The design begins as a 93-residue minibinder that lays its first two helices against a DUF1059 domain-containing protein from a Deltaproteobacteria bacterium.

Target sequence: MEPNNTSPVFAVSCAKCRVILLTTPRITDPELQGMEKHLRLRHPDVRLSRVPALGEILDHYRVTPSQQ

Starting design: SLASKRREARFIAEQAVYYVARGRPDVAAEFVKHLSKQFGRSAAVEEVRSSKDSLRVTFRGGAVFTVSSRIRDGGRAYRRAIRRFVRLFLRAL

In silico complex, binder last:
Amino acid sequence: MEPNNTSPVFAVSCAKCRVILLTTPRITDPELQGMEKHLRLRHPDVRLSRVPALGEILDHYRVTPSQQ
Amino acid sequence: SLASKRREARFIAEQAVYYVARGRPDVAAEFVKHLSKQFGRSAAVEEVRSSKDSLRVTFRGGAVFTVSSRIRDGGRAYRRAIRRFVRLFLRAL
Repeated sequence: MEPNNTSPVFAVSCAKCRVILLTTPRITDPELQGMEKHLRLRHPDVRLSRVPALGEILDHYRVTPSQQ
Repeated sequence: SLASKRREARFIAEQAVYYVARGRPDVAAEFVKHLSKQFGRSAAVEEVRSSKDSLRVTFRGGAVFTVSSRIRDGGRAYRRAIRRFVRLFLRAL
């Protein structure tokens, strides 16, 4: 039972340019910082708030399974 | 497939329980809402509420998941919360 609880890995890709920024079992603050930085540097037309809400960042990303 | 849906549910559970355990249930609630929508499962999640130290998710059919910030990262209660979220989420699909 417990051995089947391994965390799945997902890819986080930009919805605008489709670049895969990271693969991870969990999105934490370092991942969110990188996702925000990508939007500011590569997609300034998104016009993120100075202190963006989580949903504001996540709306520009697709989360898909990375490994079986 | 069921395996794919289980992976989605587990991923959502991981974000939610992680952030509640770190005292940020508001962030956990945002992850539940956003990832459910991202995976096309918004209908399964009827309501998500955060308080100062807990998260409450109401699933389609009336089942309620709760988890408190008092759990320890990686402990038995933590792992049990993840499994319970996944079970309830899958039942609500």

On the binder's first helix, Phe11 sits among the target's Phe10, Pro25, Ile27 and Val63, while Gln15, Tyr18 and Tyr19 follow the target loop around Arg26 and Thr28. On the second, Phe31 meets target Ile27, Leu32, Leu54 and Leu58, and Gln38 hydrogen-bonds to a target strand. All structures here are computed, and every effect on binding is inferred from them without measurement.

Briefly, how does F11N/R24A/F39R affect predicted binding?

Result: It impairs it severely, and the model finds no reliable placement for the binder. Phe11 and Phe39, which both touch target Phe10 and Val63, become polar, and Ala24 cannot keep the salt bridge to target Asp29. Losing hydrophobic cover is a plausible cause. The starting design remains the running best.

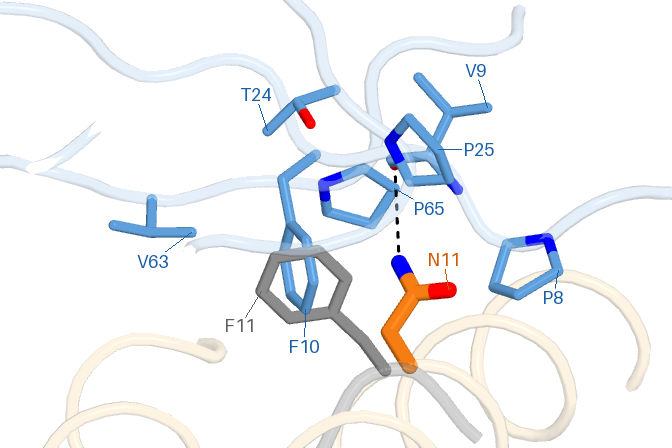
F11N is shown near target Phe10, Pro25 and Val63, with the old side chain gray, the new one orange and target residues blue. In every panel, a dashed line is a polar contact in that particular model; only those that persist from model to model count as bonds in the text.

How should R10K/F39M/R83Q be ranked against the running best?

Result: Far below it in predicted binding. Lys10 gives up the arginine's contact with target Pro8, and Met39 keeps target Phe10 but loses Val63. Binder Tyr19 also loses its hydrogen bonds to target Asp29. Position 83 has no lasting contact either way, so the other two mutations are likelier causes.

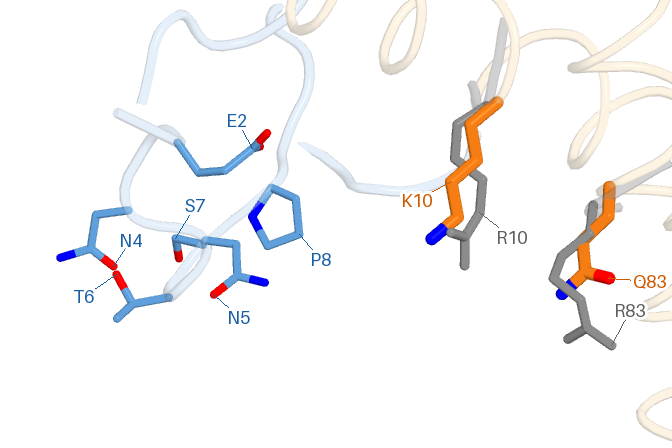
R10K and R83Q are shown with the target stretch from Glu2 to Pro8.

Quick check on R10Q/H34E/Q38N: predicted gain, loss or wash?

Result: A gain, and all three mutations carry forward. Gln10 still touches target Pro8. The shorter Asn38 keeps the hydrogen bonds to the backbone of target Tyr61 and Val63. Glu34 trades target Leu58 for Leu54 and Gly55, near the like-charged Asp59. A new salt bridge from binder Lys37 to Asp59 may help offset that repulsion and the loss of polar bonds to target Asp29.

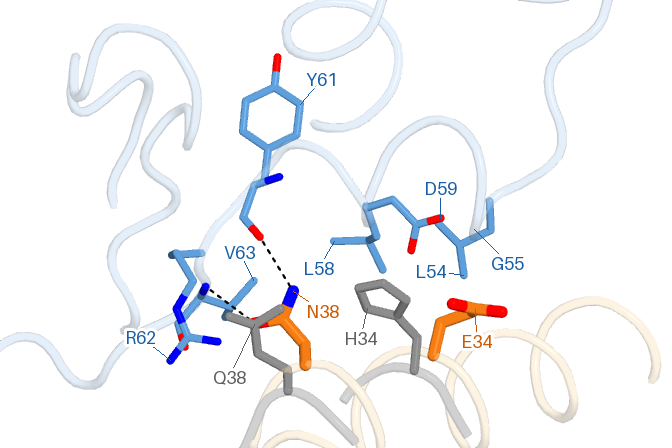
Q38N and H34E are shown with target Leu54, Gly55, Asp59, Tyr61 and Val63.

What is E14D/Y18T expected to do to the interaction with the target?

Result: It loosens it greatly. Asp14 forms a salt bridge with target Arg26 in place of Glu14's hydrogen bond to target Ser7. Tyr18 lies against target Arg26 and Thr28, whereas the small Thr18 only grazes Arg26. The new salt bridge probably cannot make up for the missing ring.

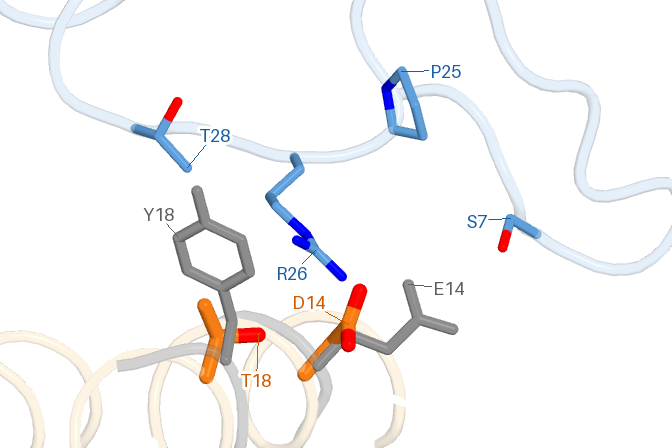
E14D and Y18T are shown with target Ser7, Arg26 and Thr28.

In brief, what does Q10Y/E30V do to predicted binding?

Result: It impairs it. Val30 makes fuller contact with target Leu54 than the glutamate does, but Tyr10 no longer holds target Pro8. Binder Asn38 also loses its hydrogen bond to the backbone of target Tyr61. These losses seem to outweigh the added hydrophobic contact.

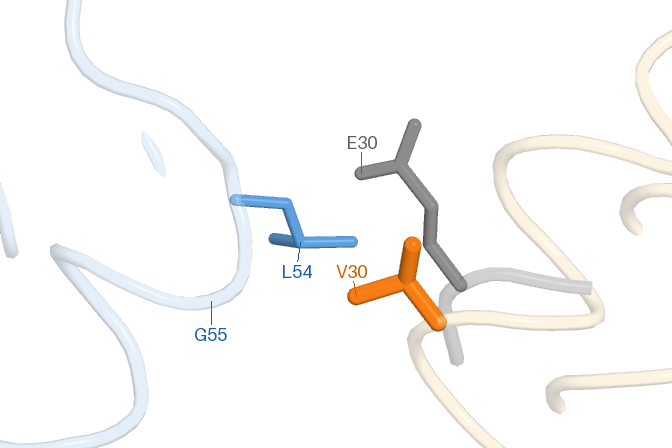
E30V is shown beside target Leu54 and Gly55.

Where does A3P/F11L/F31L rank against the running best?

Result: Far below it in predicted binding, with the binder docked differently. Leu11 leaves the patch around target Phe10 for Thr28, while Leu31 moves from target Ile27 and Leu54 to Phe10. Pro3, like the alanine before it, makes no lasting contact. Shrinking both aromatic side chains together may remove the shape that sets the orientation.

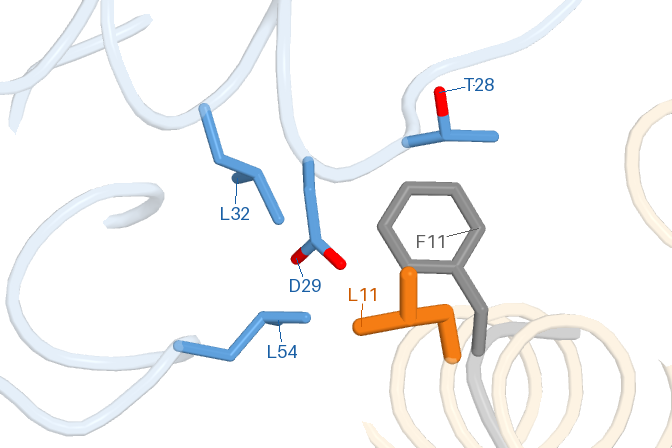
F11L is shown with target Thr28, Asp29, Leu32 and Leu54, the old binder laid onto the new pose.

Is S4R/F11L/E46R a predicted gain, loss or wash?

Result: A gain, making this the running best. Leu11 keeps target Phe10 and exchanges Pro25, Ile27 and Val63 for Pro8, Val9 and Pro65. Arg4 reaches target Pro65, which the serine only brushes, and binder Glu8 joins it there. Position 46 stays clear of the target. F11L also appears in the previous step, so its effect seems to depend on its company, perhaps on retaining binder Phe31.

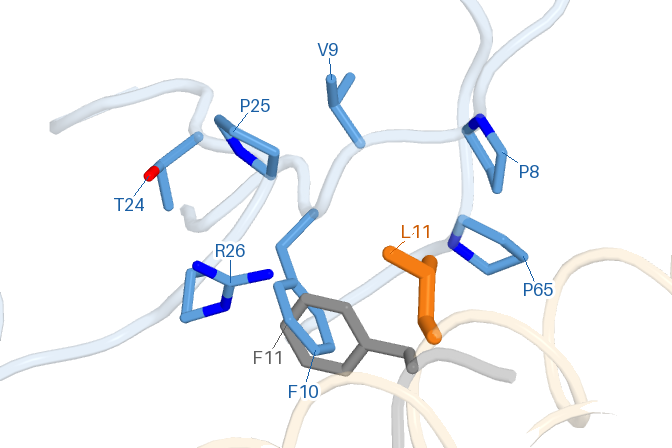
F11L is shown among target Pro8, Val9, Phe10 and Pro65.

How is L11W/Q15F/N38M expected to change the interaction?

Result: It loosens it drastically, leaving no dependable model of the complex. Tryptophan adds bulk where Leu11 fits against target Phe10. The side chains of Phe15 and Met38 cannot reproduce the hydrogen bonds from Gln15 to the target backbone at Ile27, or from Asn38 to Leu58, Tyr61 and Val63. Crowding and lost polar pairing could both contribute.

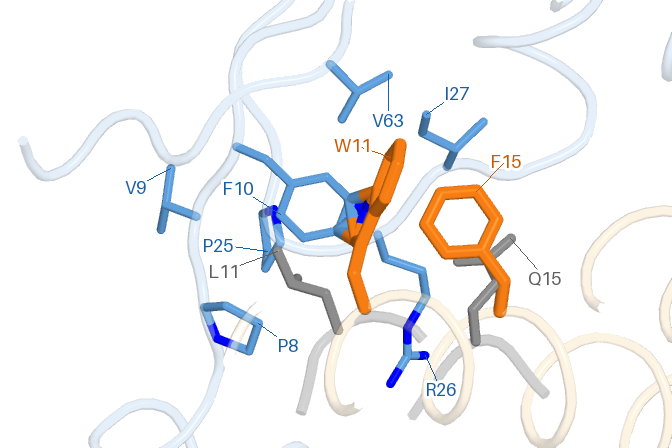
L11W and Q15F are shown with target Phe10, Pro25, Arg26 and Ile27.

Briefly, what happens to predicted binding with R7S/Q15Y/F31M?

Result: It is badly impaired, and the binder's position becomes uncertain. The step removes Arg7 from target Pro8, Pro65 and Gln67, puts a bulky ring in place of Gln15 beside target Ile27, and swaps Phe31 for a flexible chain. Disturbing both of these neighbors of Ile27 may be the larger problem.

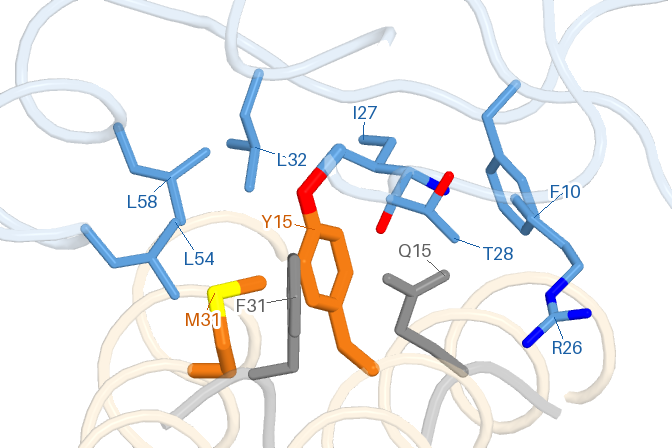
Q15Y and F31M are shown with target Phe10, Ile27, Leu54 and Leu58.

How does L11W/F31L/E34F compare with the running best?

Result: It ranks far below in predicted binding, and the binder shifts. Trp11 reaches target Phe10, Pro25, Ile27 and Val63 and hydrogen-bonds to the Pro25 backbone, while Phe34 covers target Leu58, Tyr61 and Val63. However, Leu31 abandons target Ile27 and Leu54 for Leu58, and the first helix loses contacts with target Pro8 and Pro65. More hydrophobic bulk does not appear to mean a better fit.

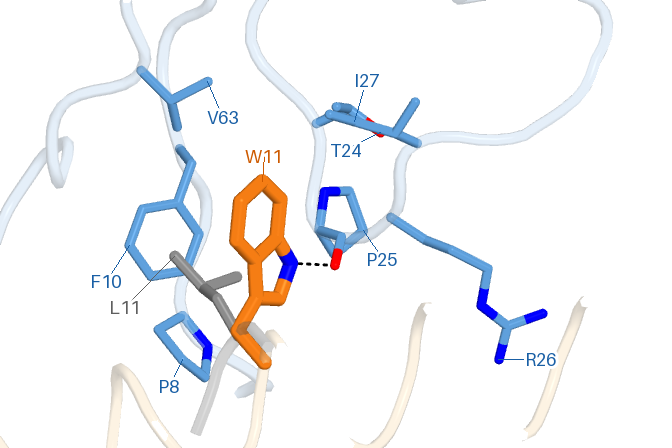
L11W is shown among target Phe10, Pro25, Ile27 and Val63.

Gain, loss or wash: what is predicted for Y18R/L35A/K37Q?

Result: A large loss, with no trustworthy docking arrangement. Arg18 puts a positive charge where the tyrosine rests on target Arg26, Ala35 shortens a side chain that reaches target Phe10, and neutral Gln37 cannot form the salt bridge to target Asp59. Any of these could be costly.

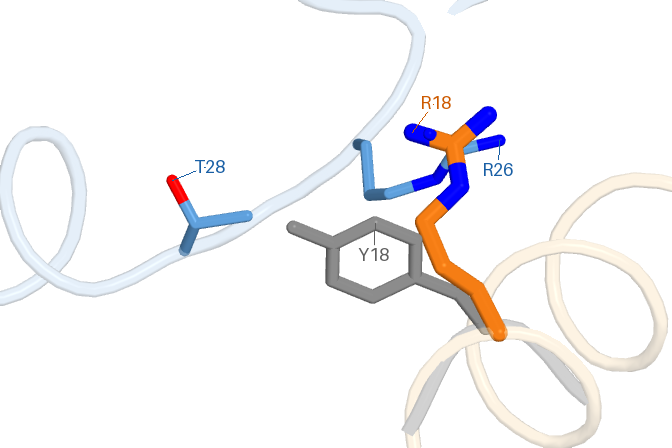
Y18R is shown with target Arg26 and Thr28, the variant laid onto the earlier design's pose.

What should E8R/Y18M/E30A do to the interaction, according to the model?

Result: It loosens it sharply, and no convincing pose emerges. Arg8 reverses the charge of a residue touching target Pro65, and Met18 removes the ring from target Arg26 and Thr28. Glu30 is only in glancing contact with target Leu54, so its replacement is the less obvious suspect.

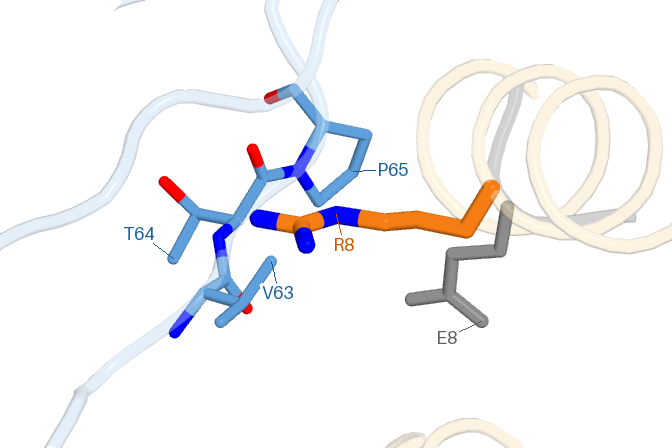
E8R is shown with target Val63, Thr64 and Pro65, the variant laid onto the earlier design's pose.

In short, how does R7A/Y18F affect predicted binding?

Result: It improves it, and both mutations carry forward. Ala7 still touches target Pro8 and Pro65, giving up only Gln67. Phe18 keeps the tyrosine's contacts with target Arg26 and Thr28, suggesting that the hydroxyl is dispensable. With no new contacts, the reason for the gain is unclear.

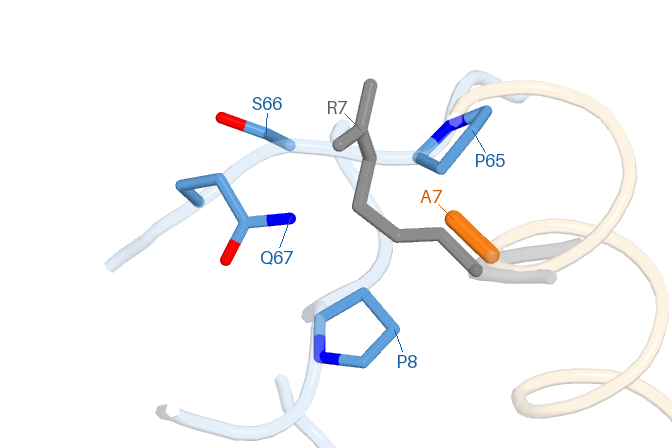
R7A is shown with target Pro8, Pro65 and Gln67.

How should A7E/E34H/K37A be ranked against the running best?

Result: Below it in predicted binding. Glu7 gains a hydrogen bond to target Gln67 but loses Pro65, and His34 moves from target Leu54 and Gly55 to Leu58. Ala37 gives up the salt bridge to target Asp59, while binder Asn38 loses its bonds to the backbone of target Leu58 and Tyr61. The second helix's weaker polar grip is a likely cause.

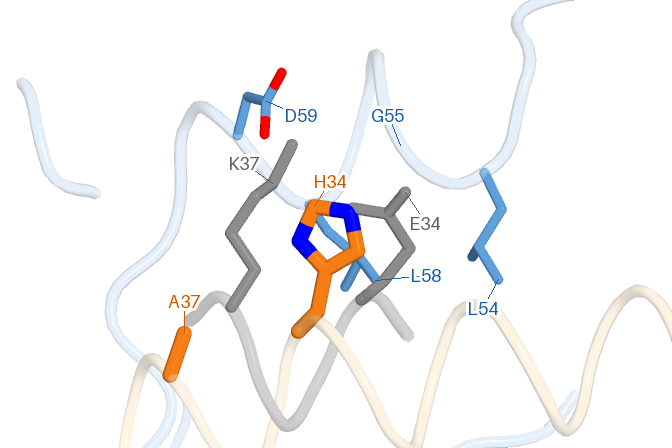
E34H and K37A are shown with target Leu54, Gly55, Leu58 and Asp59.

Quick check on Q10V/L11F: gain, loss or wash in the prediction?

Result: A loss. Val10 touches target Pro8 as the glutamine does. Phe11 returns to target Pro25, Ile27 and Val63 and leaves Pro8, Val9 and Pro65, while binder Ala7 and Glu8 also let go of Pro65. This suggests that leucine seats the first helix better in this background, though the valine may contribute.

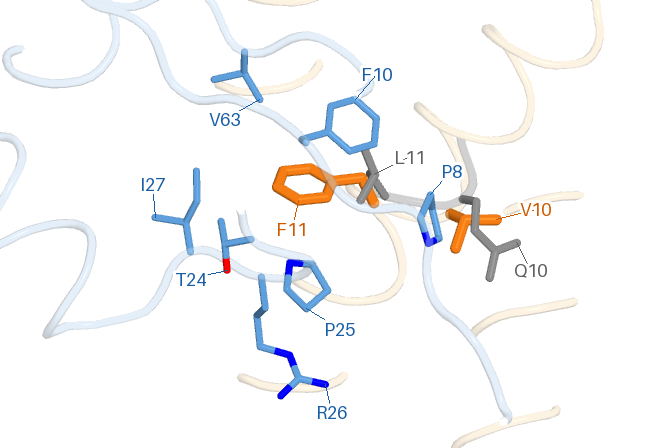
L11F and Q10V are shown with target Pro8, Phe10, Pro25 and Ile27.

What is Q15H/F18M/E30K expected to do to the interaction?

Result: It loosens it greatly. His15 keeps the hydrogen bond to the backbone of target Ile27 but exchanges target Phe10 for Arg26. Met18 holds target Thr28 and loses Arg26, and Lys30 skims target Leu54 as the glutamate does. Binder Leu11 also slips from target Pro8 and Val9, so the first helix seems less well seated overall.

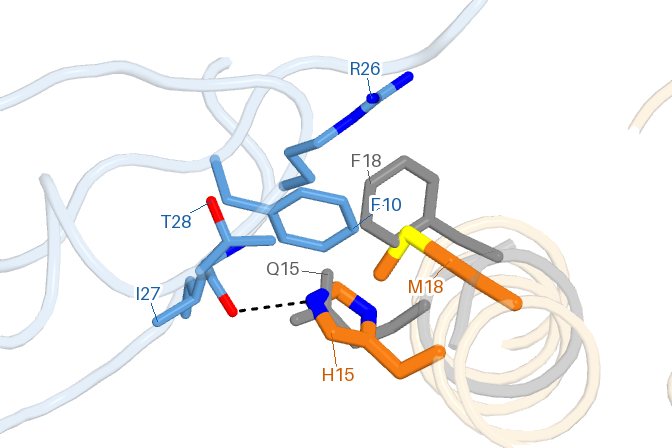
Q15H and F18M are shown with target Phe10, Arg26, Ile27 and Thr28.

The best design overall carries S4R/R7A/R10Q/F11L/Y18F/H34E/Q38N/E46R. Its predicted binding is far better than the starting design's, and its interface is modelled with confidence.

Final design: SLARKRAEAQLIAEQAVFYVARGRPDVAAEFVKELSKNFGRSAAVREVRSSKDSLRVTFRGGAVFTVSSRIRDGGRAYRRAIRRFVRLFLRAL

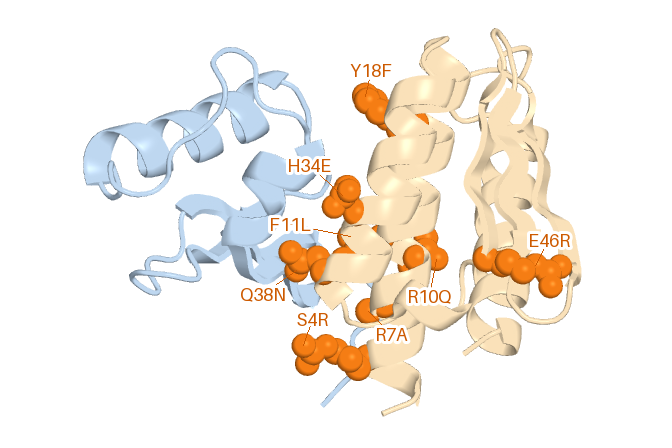
The final complex is shown with the target pale blue, the binder pale orange and side chains that differ from the start as orange spheres.

What, then, does this target want from a binder? Since the mutations come in groups, each preference is an inference. On the binder's first helix, the predictions favor compact nonpolar side chains, Ala7 and Leu11, against the target surface formed by Pro8, Val9, Phe10 and Pro65. They also favor glutamine at 15, bonded to the backbone of target Ile27, and an aromatic ring at 18 over target Arg26 and Thr28.

On the second helix, they favor Phe31 against target Ile27 and Leu54, with Leu35 and Phe39 covering target Phe10 and Val63. Beside these belong a short amide at 38 to bond with the target backbone and Lys37 to pair with target Asp59. Like charges appear tolerable at the edges, where binder Glu34 nears target Asp59 and binder Arg4 ends up near target Arg62.

The predictions disfavor variants with asparagine or tryptophan at binder position 11, a ring at 15, no ring at 18, 31 or 39, or a neutral residue at 37.